Shaping a Minibinder Against a Bacteroidota F5/8 Type C Domain Protein

The starting design was a helical minibinder of 91 residues, with its third and fourth helices laid across the strands and neighboring loops of an F5/8 type C domain-containing protein from Bacteroidota. All structures were modelled, and gains or losses in binding were computed rather than measured.

Target sequence: MVVSNYGTEEKIVSDSTSIIQIKETMNGINWNEFHQVILSTDDHNWIEVGGSLIEDGLSSVYEENGQSFIINKPPSSIDHMTGILISYFNGDGKFKQENKYK

Starting binder: SRARRIFLEAADRAERRIEEKKAGIRVDREEVRRLVRQAAANASNADLPRLRRILFRLLIVQGDTEEDQDFYQELYLRTRREIEELVRRRQ

In silico complex, binder last:
């Protein structure tokens, strides 16, 4: 799991990710500033959530087998983004079913 | 350096265009594309976080028309891919 913020390098939070770690990471970020959180399976399979609650809003992008897709409607909250990451981590596909990506 | 100065100017202008879009002011999207491409061509590794933020903000603050939305989504995806390719080649 990688966290990126404005003006700093990416931080690798853990080599092994867990649902608890995803929740703690998302809750620990000051979302009044711009941040991105990325979960990667490999170079061609990953998901990203991010943005800011104050500046411009939130968004999500995922890549699957080299094809990239962008969320059609912005995530509504930090909890919404956390749920997207958890769904990706579990591999259950709910993030794609509950959100339209294009 | 010349590249540094070019990046800073392009990035500053792109950020001002983002603020204009947020305020509902019409922005020339071809100018935005030019600024983003100029910034990407002149960005050092230290500039990449700022450039990535600009791209993501442009994606979030899209115009009201479907045509503008498609434009900024394509700009984001294309430029992000180009940056990632350049980073890999610099390793």
């Amino acid at each position: 799991m990688v966290v990126s913020n404005y003006g700093t390098e990416e931080k690798i939070v853990s080599d092994s990710t867990s649902i608890i770690q995803i929740k703690e990471t998302m809750n620990g970020i000051n979302w009044n500033e711009f941040h991105q959180v990325i979960l990667s399976t490999d170079d061609h399979n990953w998901i990203e959530v991010g943005g800011s609650l104050i500046e411009d809003g939130l968004s999500s992008v995922y890549e699957e087998n080299g094809q990239s897709f962008i969320i059609n409607k912005p995530p509504s909250s930090i909890d919404h983004m956390t749920g997207i990451l958890i769904s990706y981590f579990n591999g259950d596909g709910k993030f794609k079913q509950e959100n339209k990506y294009k | 350096s010349r590249a540094r100065r070019i990046f800073l100017e392009a990035a500053d202008r792109a950020e001002r265009r983002i603020e204009e879009k947020k305020a509902g002011i019409r922005v020339d999207r071809e100018e935005v594309r030019r600024l983003v491409r100029q910034a990407a061509a002149n960005a050092s590794n230290a500039d990449l976080p700022r450039l990535r933020r600009i791209l993501f903000r442009l994606l979030i603050v899209q115009g009201d028309t479907e045509e503008d939305q498609d434009f900024y989504q394509e700009l984001y995806l294309r430029t992000r891919r180009e940056i990632e390719e350049l980073v890999r080649r610099r390793q």

On binder helix 3, Phe56 lay against target Phe34, Glu48, Gly50, Gly51 and Ser59, while Ile60 covered target Asp56, Gly57 and Leu58. Binder Lys22 and Arg57 formed salt bridges with target Asp56, and binder Arg53 with target Glu55. On helix 4, Tyr76 hydrogen-bonded to target Glu48, and Arg80 rested on target Trp46. Each design was made from, and compared with, the best so far, called the reference. All mutations were in the binder.

The first design introduced K22R, R37Q, F56G and R80I, and predicted binding became far looser. No reliable bound arrangement emerged. Glycine removed the whole ring of binder Phe56 and is also poor at holding a helix, making it a likely cause, though the contacts with target Asp56 and Trp46 were altered too.

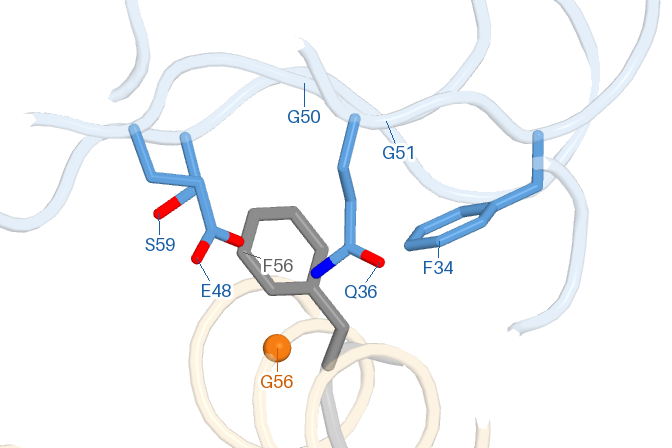
F56G beside target Phe34, Glu48, Gly50 and Ser59, with the old side chain gray, the new one orange and target residues blue. Dashes in these pictures mark polar contacts in a single prediction; a bond that most other predictions lack is treated as absent in the text.

The R33L, F56A, Q69R and R80I variant lost much predicted strength against the reference, and its placement was uncertain. Alanine suits a helix, but its methyl group could hardly cover the surface that binder Phe56 had occupied. Binder Arg80 also left target Trp46, whereas positions 33 and 69 had made little or no contact.

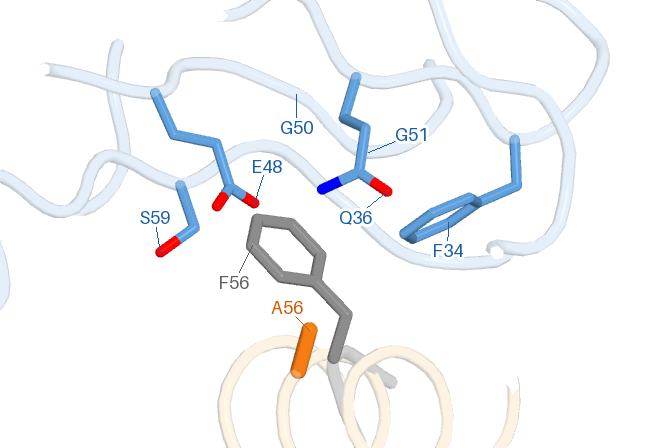
F56A with target Phe34, Glu48, Gly50 and Ser59.

The A23R, F56A and Q73H variant was predicted to engage the target less strongly than the reference did. It too lacked a dependable pose. Binder Ala23 had made no steady contact, and Gln73 had leaned on target Ile70. Since binder Arg80 was intact here, suspicion fell again on the missing phenylalanine.

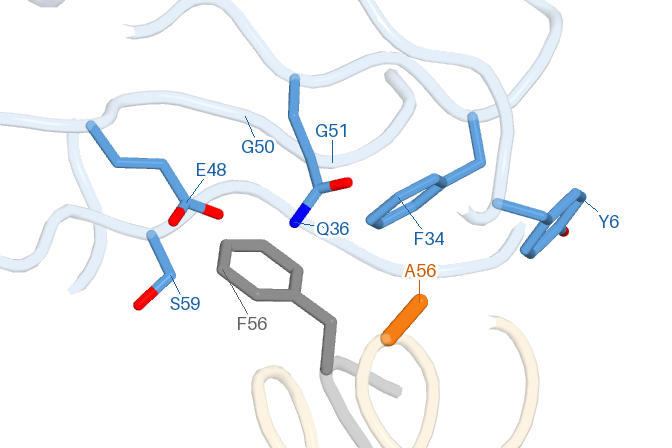
F56A with target Tyr6, Phe34, Glu48 and Gly50.

From what the model said, K22R, F56G and R80I together greatly diminished binding, leaving no trustworthy complex. This was the first design without R37Q, so that mutation was not needed for the loss. The remaining mutations all replaced binder side chains that had touched the target.

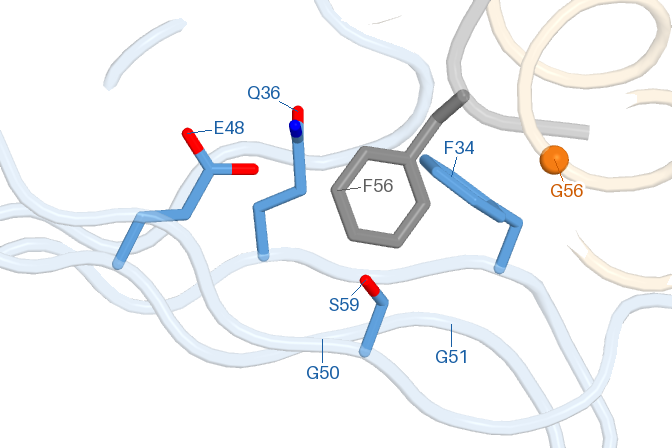
F56G with target Phe34, Gln36, Glu48 and Gly51.

I18T, P49A, F56P and Y76H were predicted to disfavor complex formation strongly. The model could not settle the binder in place. Proline lacks the backbone hydrogen a helix needs, so at binder position 56 it probably distorted helix 3 besides removing the ring. Binder Tyr76, the partner of target Glu48 and Val61, was replaced as well.

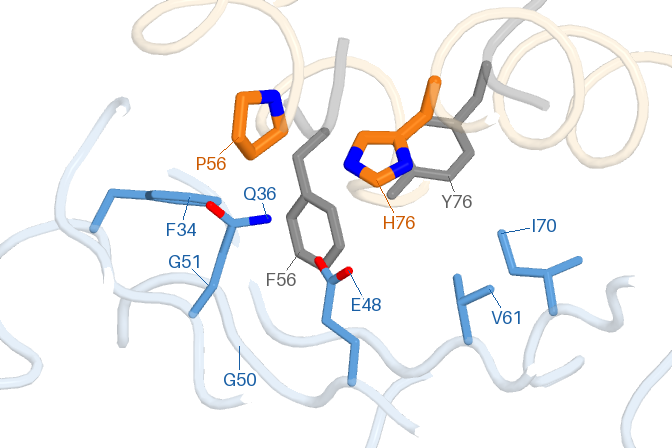
F56P and Y76H with target Phe34, Glu48, Gly50 and Val61.

Within the binder, K22V, R80Q and R88K sharply decreased predicted affinity. Binder Phe56 remained, yet no clear docking was found. Valine could not reproduce the bonds from binder Lys22 to target Asp56 and the backbone of Glu55, and glutamine offered target Trp46 no cationic group. Either might have mattered; binder Arg88 had only grazed target Asp43.

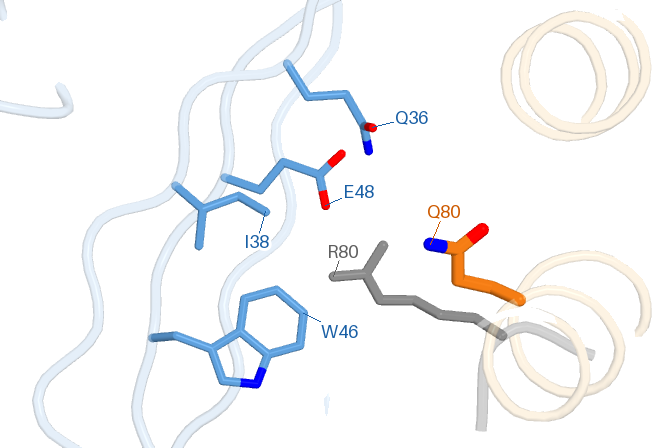
R80Q with target Gln36, Ile38, Trp46 and Glu48.

With P49L, R57Y and R81L, modelled binding became much looser and the pose unreliable. Binder Arg57 had paired with target Asp56, and tyrosine had no positive charge to offer that acidic loop. Binder Pro49 had touched target Gly7, and Arg81 had brushed target Gly66, so the salt bridge was only one possible explanation.

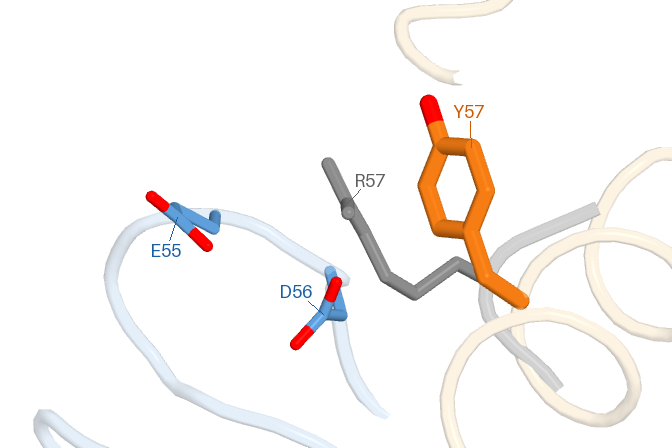
R57Y with target Glu55 and Asp56.

The interaction of the F56E, R57K and Q73M variant was computed to be far weaker than that of the reference, with no well-defined pose. Lysine preserved the charge at binder position 57. Glutamate, however, put an acid where the phenyl ring had met target Phe34 and Glu48, plausibly trading packing for repulsion.

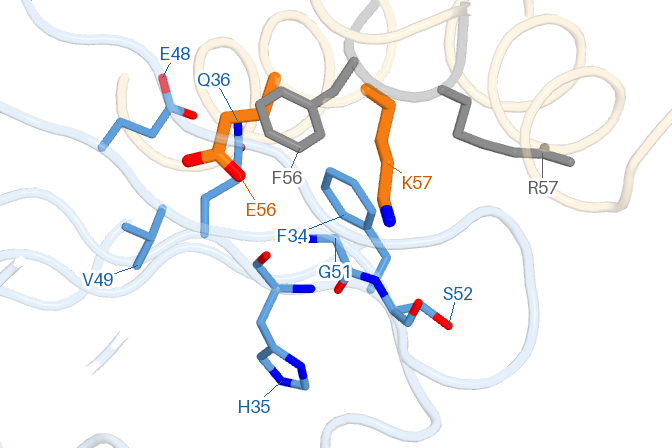
F56E and R57K, laid onto the earlier design's pose, with target Phe34, Gln36, Glu48 and Val49.

The R53H variant was predicted to engage the target far more strongly than the reference did. Binder Arg53 had touched target Tyr6 and Phe34 and paired with Glu55. Histidine gave up that salt bridge, kept both aromatic neighbors and added target Gly7, suggesting that a compact ring fitted this spot better.

The surroundings adjusted too. Binder Phe56 gained target Gln36 and Val49 while leaving Gly51, and binder Pro49 reached target Glu9. Hydrogen bonds from binder Lys22 to the target Glu55 backbone and from binder Tyr76 to target Glu48 disappeared, so better packing apparently outweighed several polar contacts. This design became the reference.

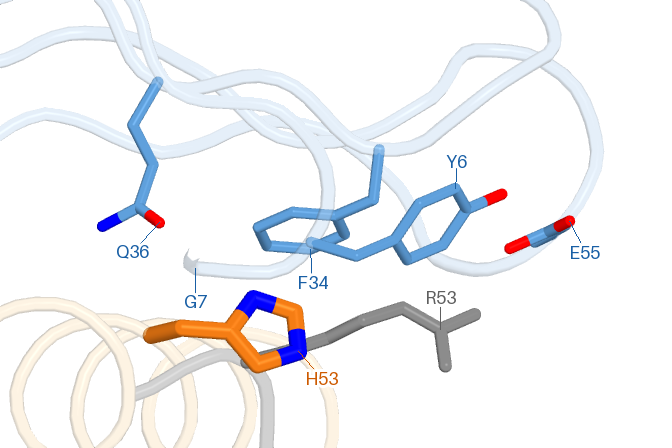
R53H with target Tyr6, Gly7, Phe34, Gln36 and Glu55.

According to the model, P49K, H53Q, R57F and R88N greatly diminished binding, and the binder had no convincing position. Glutamine removed the ring beside target Tyr6 and Phe34, while phenylalanine removed the charge with which binder Arg57 now held target Glu55 and Asp56. The binder residues touching target Glu9 and His44 also changed, so no single cause stood out.

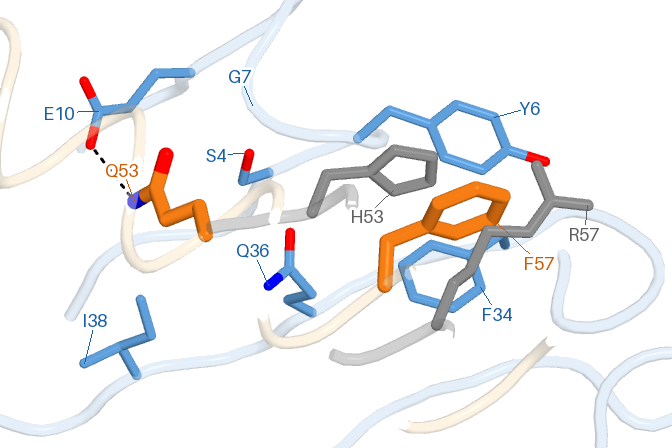
H53Q and R57F with target Tyr6, Gly7, Phe34 and Gln36.

F56Y, L59I and I60L strongly disfavored the modelled complex, whose geometry became uncertain. These looked like mild substitutions, but binder Phe56 and Ile60 had broad contacts around target Phe34 and Ser59, and Leu59 sat on target Ile70. An added hydroxyl or a shifted branch may have been enough to spoil a close fit.

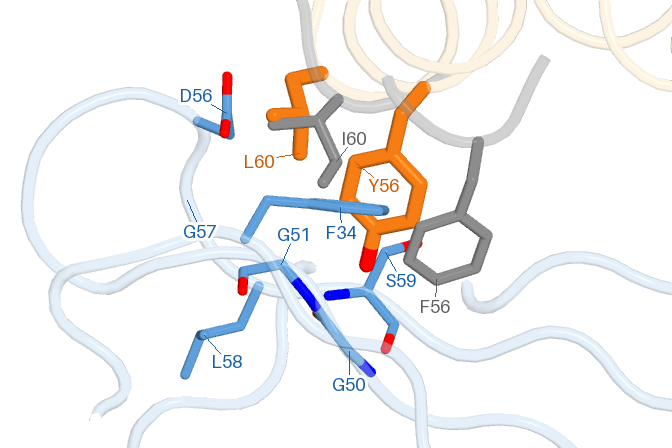
F56Y and I60L with target Phe34, Gly50, Asp56, Leu58 and Ser59.

Together, Q62G, Q69R, Q73H and E84R increased the binder's predicted affinity. Binder Glu84 had made no steady contact, whereas arginine reached target Asp43 and His44 and formed a salt bridge with Glu63, a sensible match for an acidic patch. Binder His73 kept the packing on target Ile70 but lost glutamine's hydrogen bond to Lys102, and binder Tyr76 regained target Glu48. Binder Gly62 stayed out of contact, and Arg69 brought a like charge near target Lys102. Arg84 offered the clearest explanation, though it was not tested alone. All four mutations were carried into the new reference.

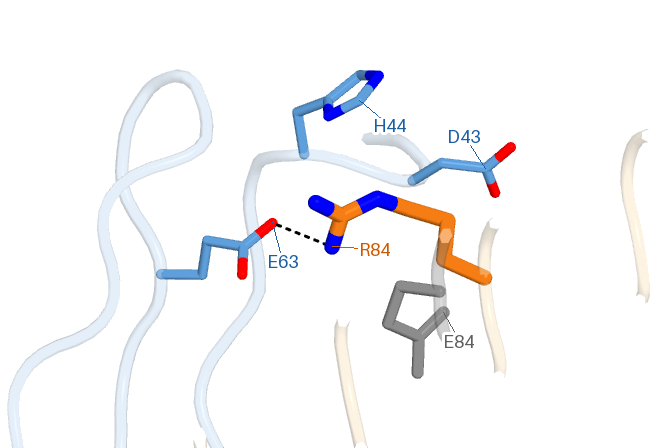
E84R with target Asp43, His44 and Glu63.

When K22Y, P49T, H53E and H73V were introduced, predicted binding loosened greatly and no credible pose remained. Tyrosine could not keep the salt bridge from binder Lys22 to target Asp56, and glutamate replaced the ring at binder position 53 with an acid. Both probably suited this acidic target poorly, though the residues facing target Glu9 and Ile70 changed too.

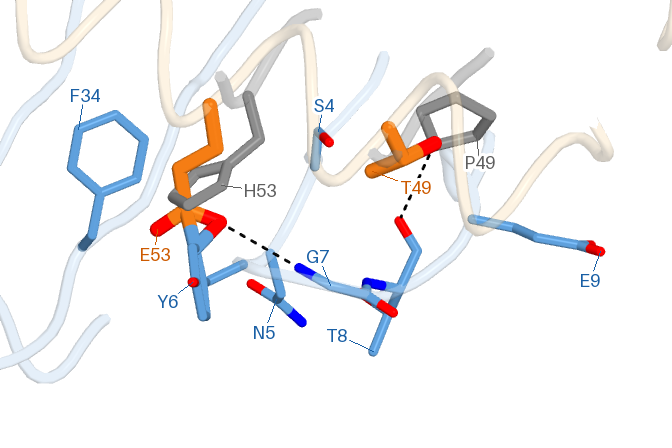
H53E and P49T with target Tyr6, Gly7, Glu9 and Phe34.

The A40L variant kept about the predicted strength of the reference. This position on binder helix 2 made no steady target contact with either side chain, so the added bulk presumably had nothing to act on. The mutation was not kept.

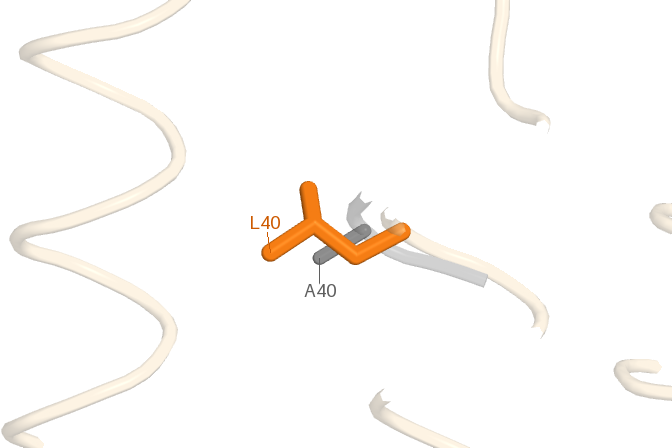
A40L, with no target residue close enough to be drawn.

The N45D variant was predicted to engage the target far less strongly than the reference did. Neither residue at binder position 45 contacted the target steadily, so direct contacts did not explain this. However, a salt bridge in the reference between binder Arg52 and target Glu9 vanished. The new negative charge may have diverted that arginine or repelled the acidic target from a distance.

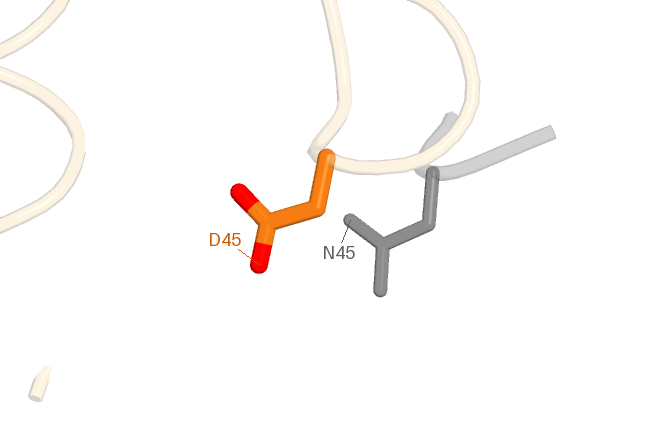
N45D, with no target residue close enough to be drawn.

In the model, R52A, D70H, Y76M and R88L greatly diminished binding, and the pose shifted. Binder Ala52 could not bridge to target Glu9, and Met76 only skimmed target Glu48 and Val61, which tyrosine had held. Binder His73 gained target Val61 and Ser68, but helix 3 lost packing on target Gly7, Glu9 and Gln36. Once more, a large drop accompanied the loss of the Glu9 salt bridge.

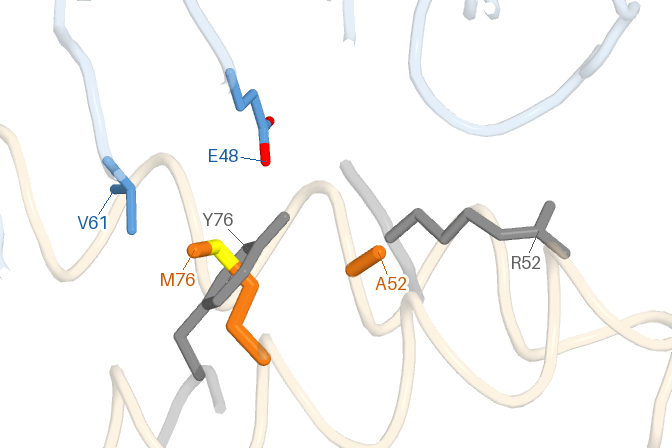
Y76M and R52A with target Glu48 and Val61, the old binder laid onto the new pose.

R57M, R69K and R84K were predicted to disfavor complex formation strongly. Binder Lys84 preserved the salt bridge to target Glu63, though not the packing on Asp43, and Lys69 no longer sat close to target Lys102. Binder Met57 touched target Phe34 and Asp56 but lost arginine's contact with Tyr6 and its salt bridges to Glu55 and Asp56. That missing charge seemed the likeliest cause.

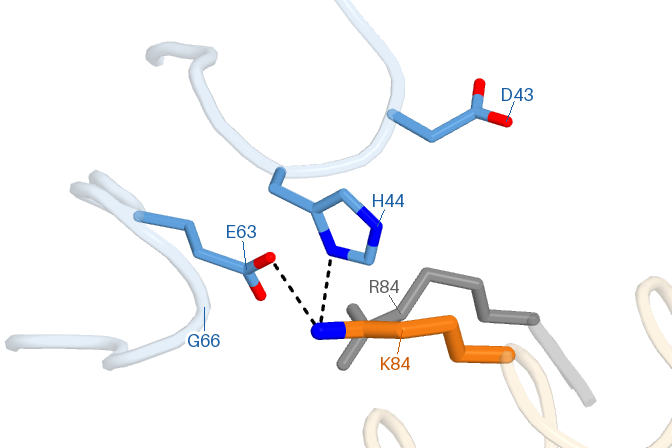
R84K with target Asp43, His44, Glu63 and Gly66.

Within the binder, R13E, R37Q and Y76Q increased predicted affinity. Binder positions 13 and 37 stayed clear of the target. Gln76 gave up tyrosine's contacts with target Glu48 and Val61 and hydrogen-bonded to target Ser68 instead. Binder His73 also bonded to that serine, Glu66 paired with target Lys102, and Phe56 added target Ser60. The smaller polar side chain may have let helix 4 settle better, but the gain belonged to the set, which was kept.

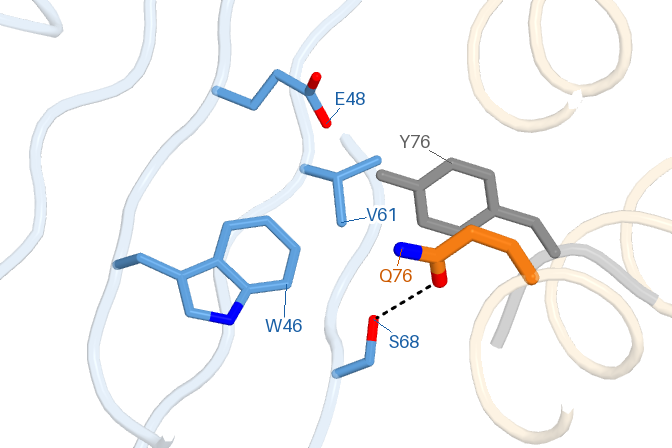
Y76Q with target Trp46, Glu48, Val61 and Ser68.

This last design was the best overall, with a confidently modelled interface and far better predicted binding than the start. It carried R13E, R37Q, R53H, Q62G, Q69R, Q73H, Y76Q and E84R.

Final binder: SRARRIFLEAADEAERRIEEKKAGIRVDREEVRRLVQQAAANASNADLPRLRHILFRLLIVGGDTEEDRDFYHELQLRTRREIRELVRRRQ

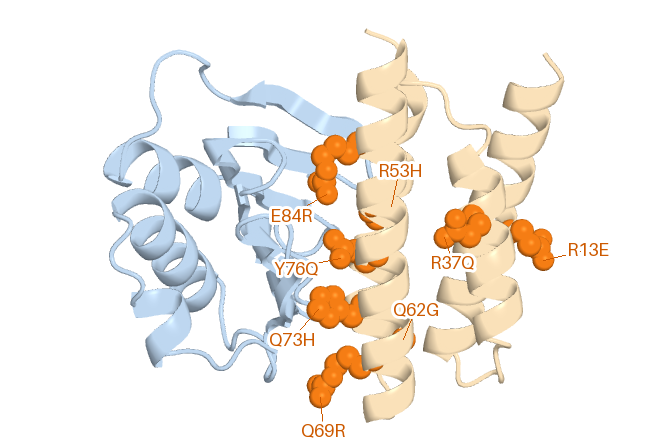
The final complex, with the target pale blue, the binder pale orange and side chains that differ from the start as orange spheres.

The predictions favored a closely fitted center on binder helix 3: phenylalanine at 56 over target Phe34 and the strands bearing Glu48 and Ser59, leucine and isoleucine at 59 and 60, and histidine at 53 against target Tyr6, Gly7 and Phe34. Around it they favored positive side chains facing target acids, with binder Lys22 at Asp56, Arg57 at Glu55 and Asp56, Arg52 at Glu9, and Arg84 at Glu63. On helix 4 they favored polar histidine and glutamine at binder positions 73 and 76 near target Ser68, with Arg80 retained on target Trp46.

The predictions argued against replacing binder Phe56, neutralizing the basic residues around it, or putting an acid at binder position 45. Only R53H, A40L and N45D were tested alone, so the other preferences rested on contacts and on combined mutations.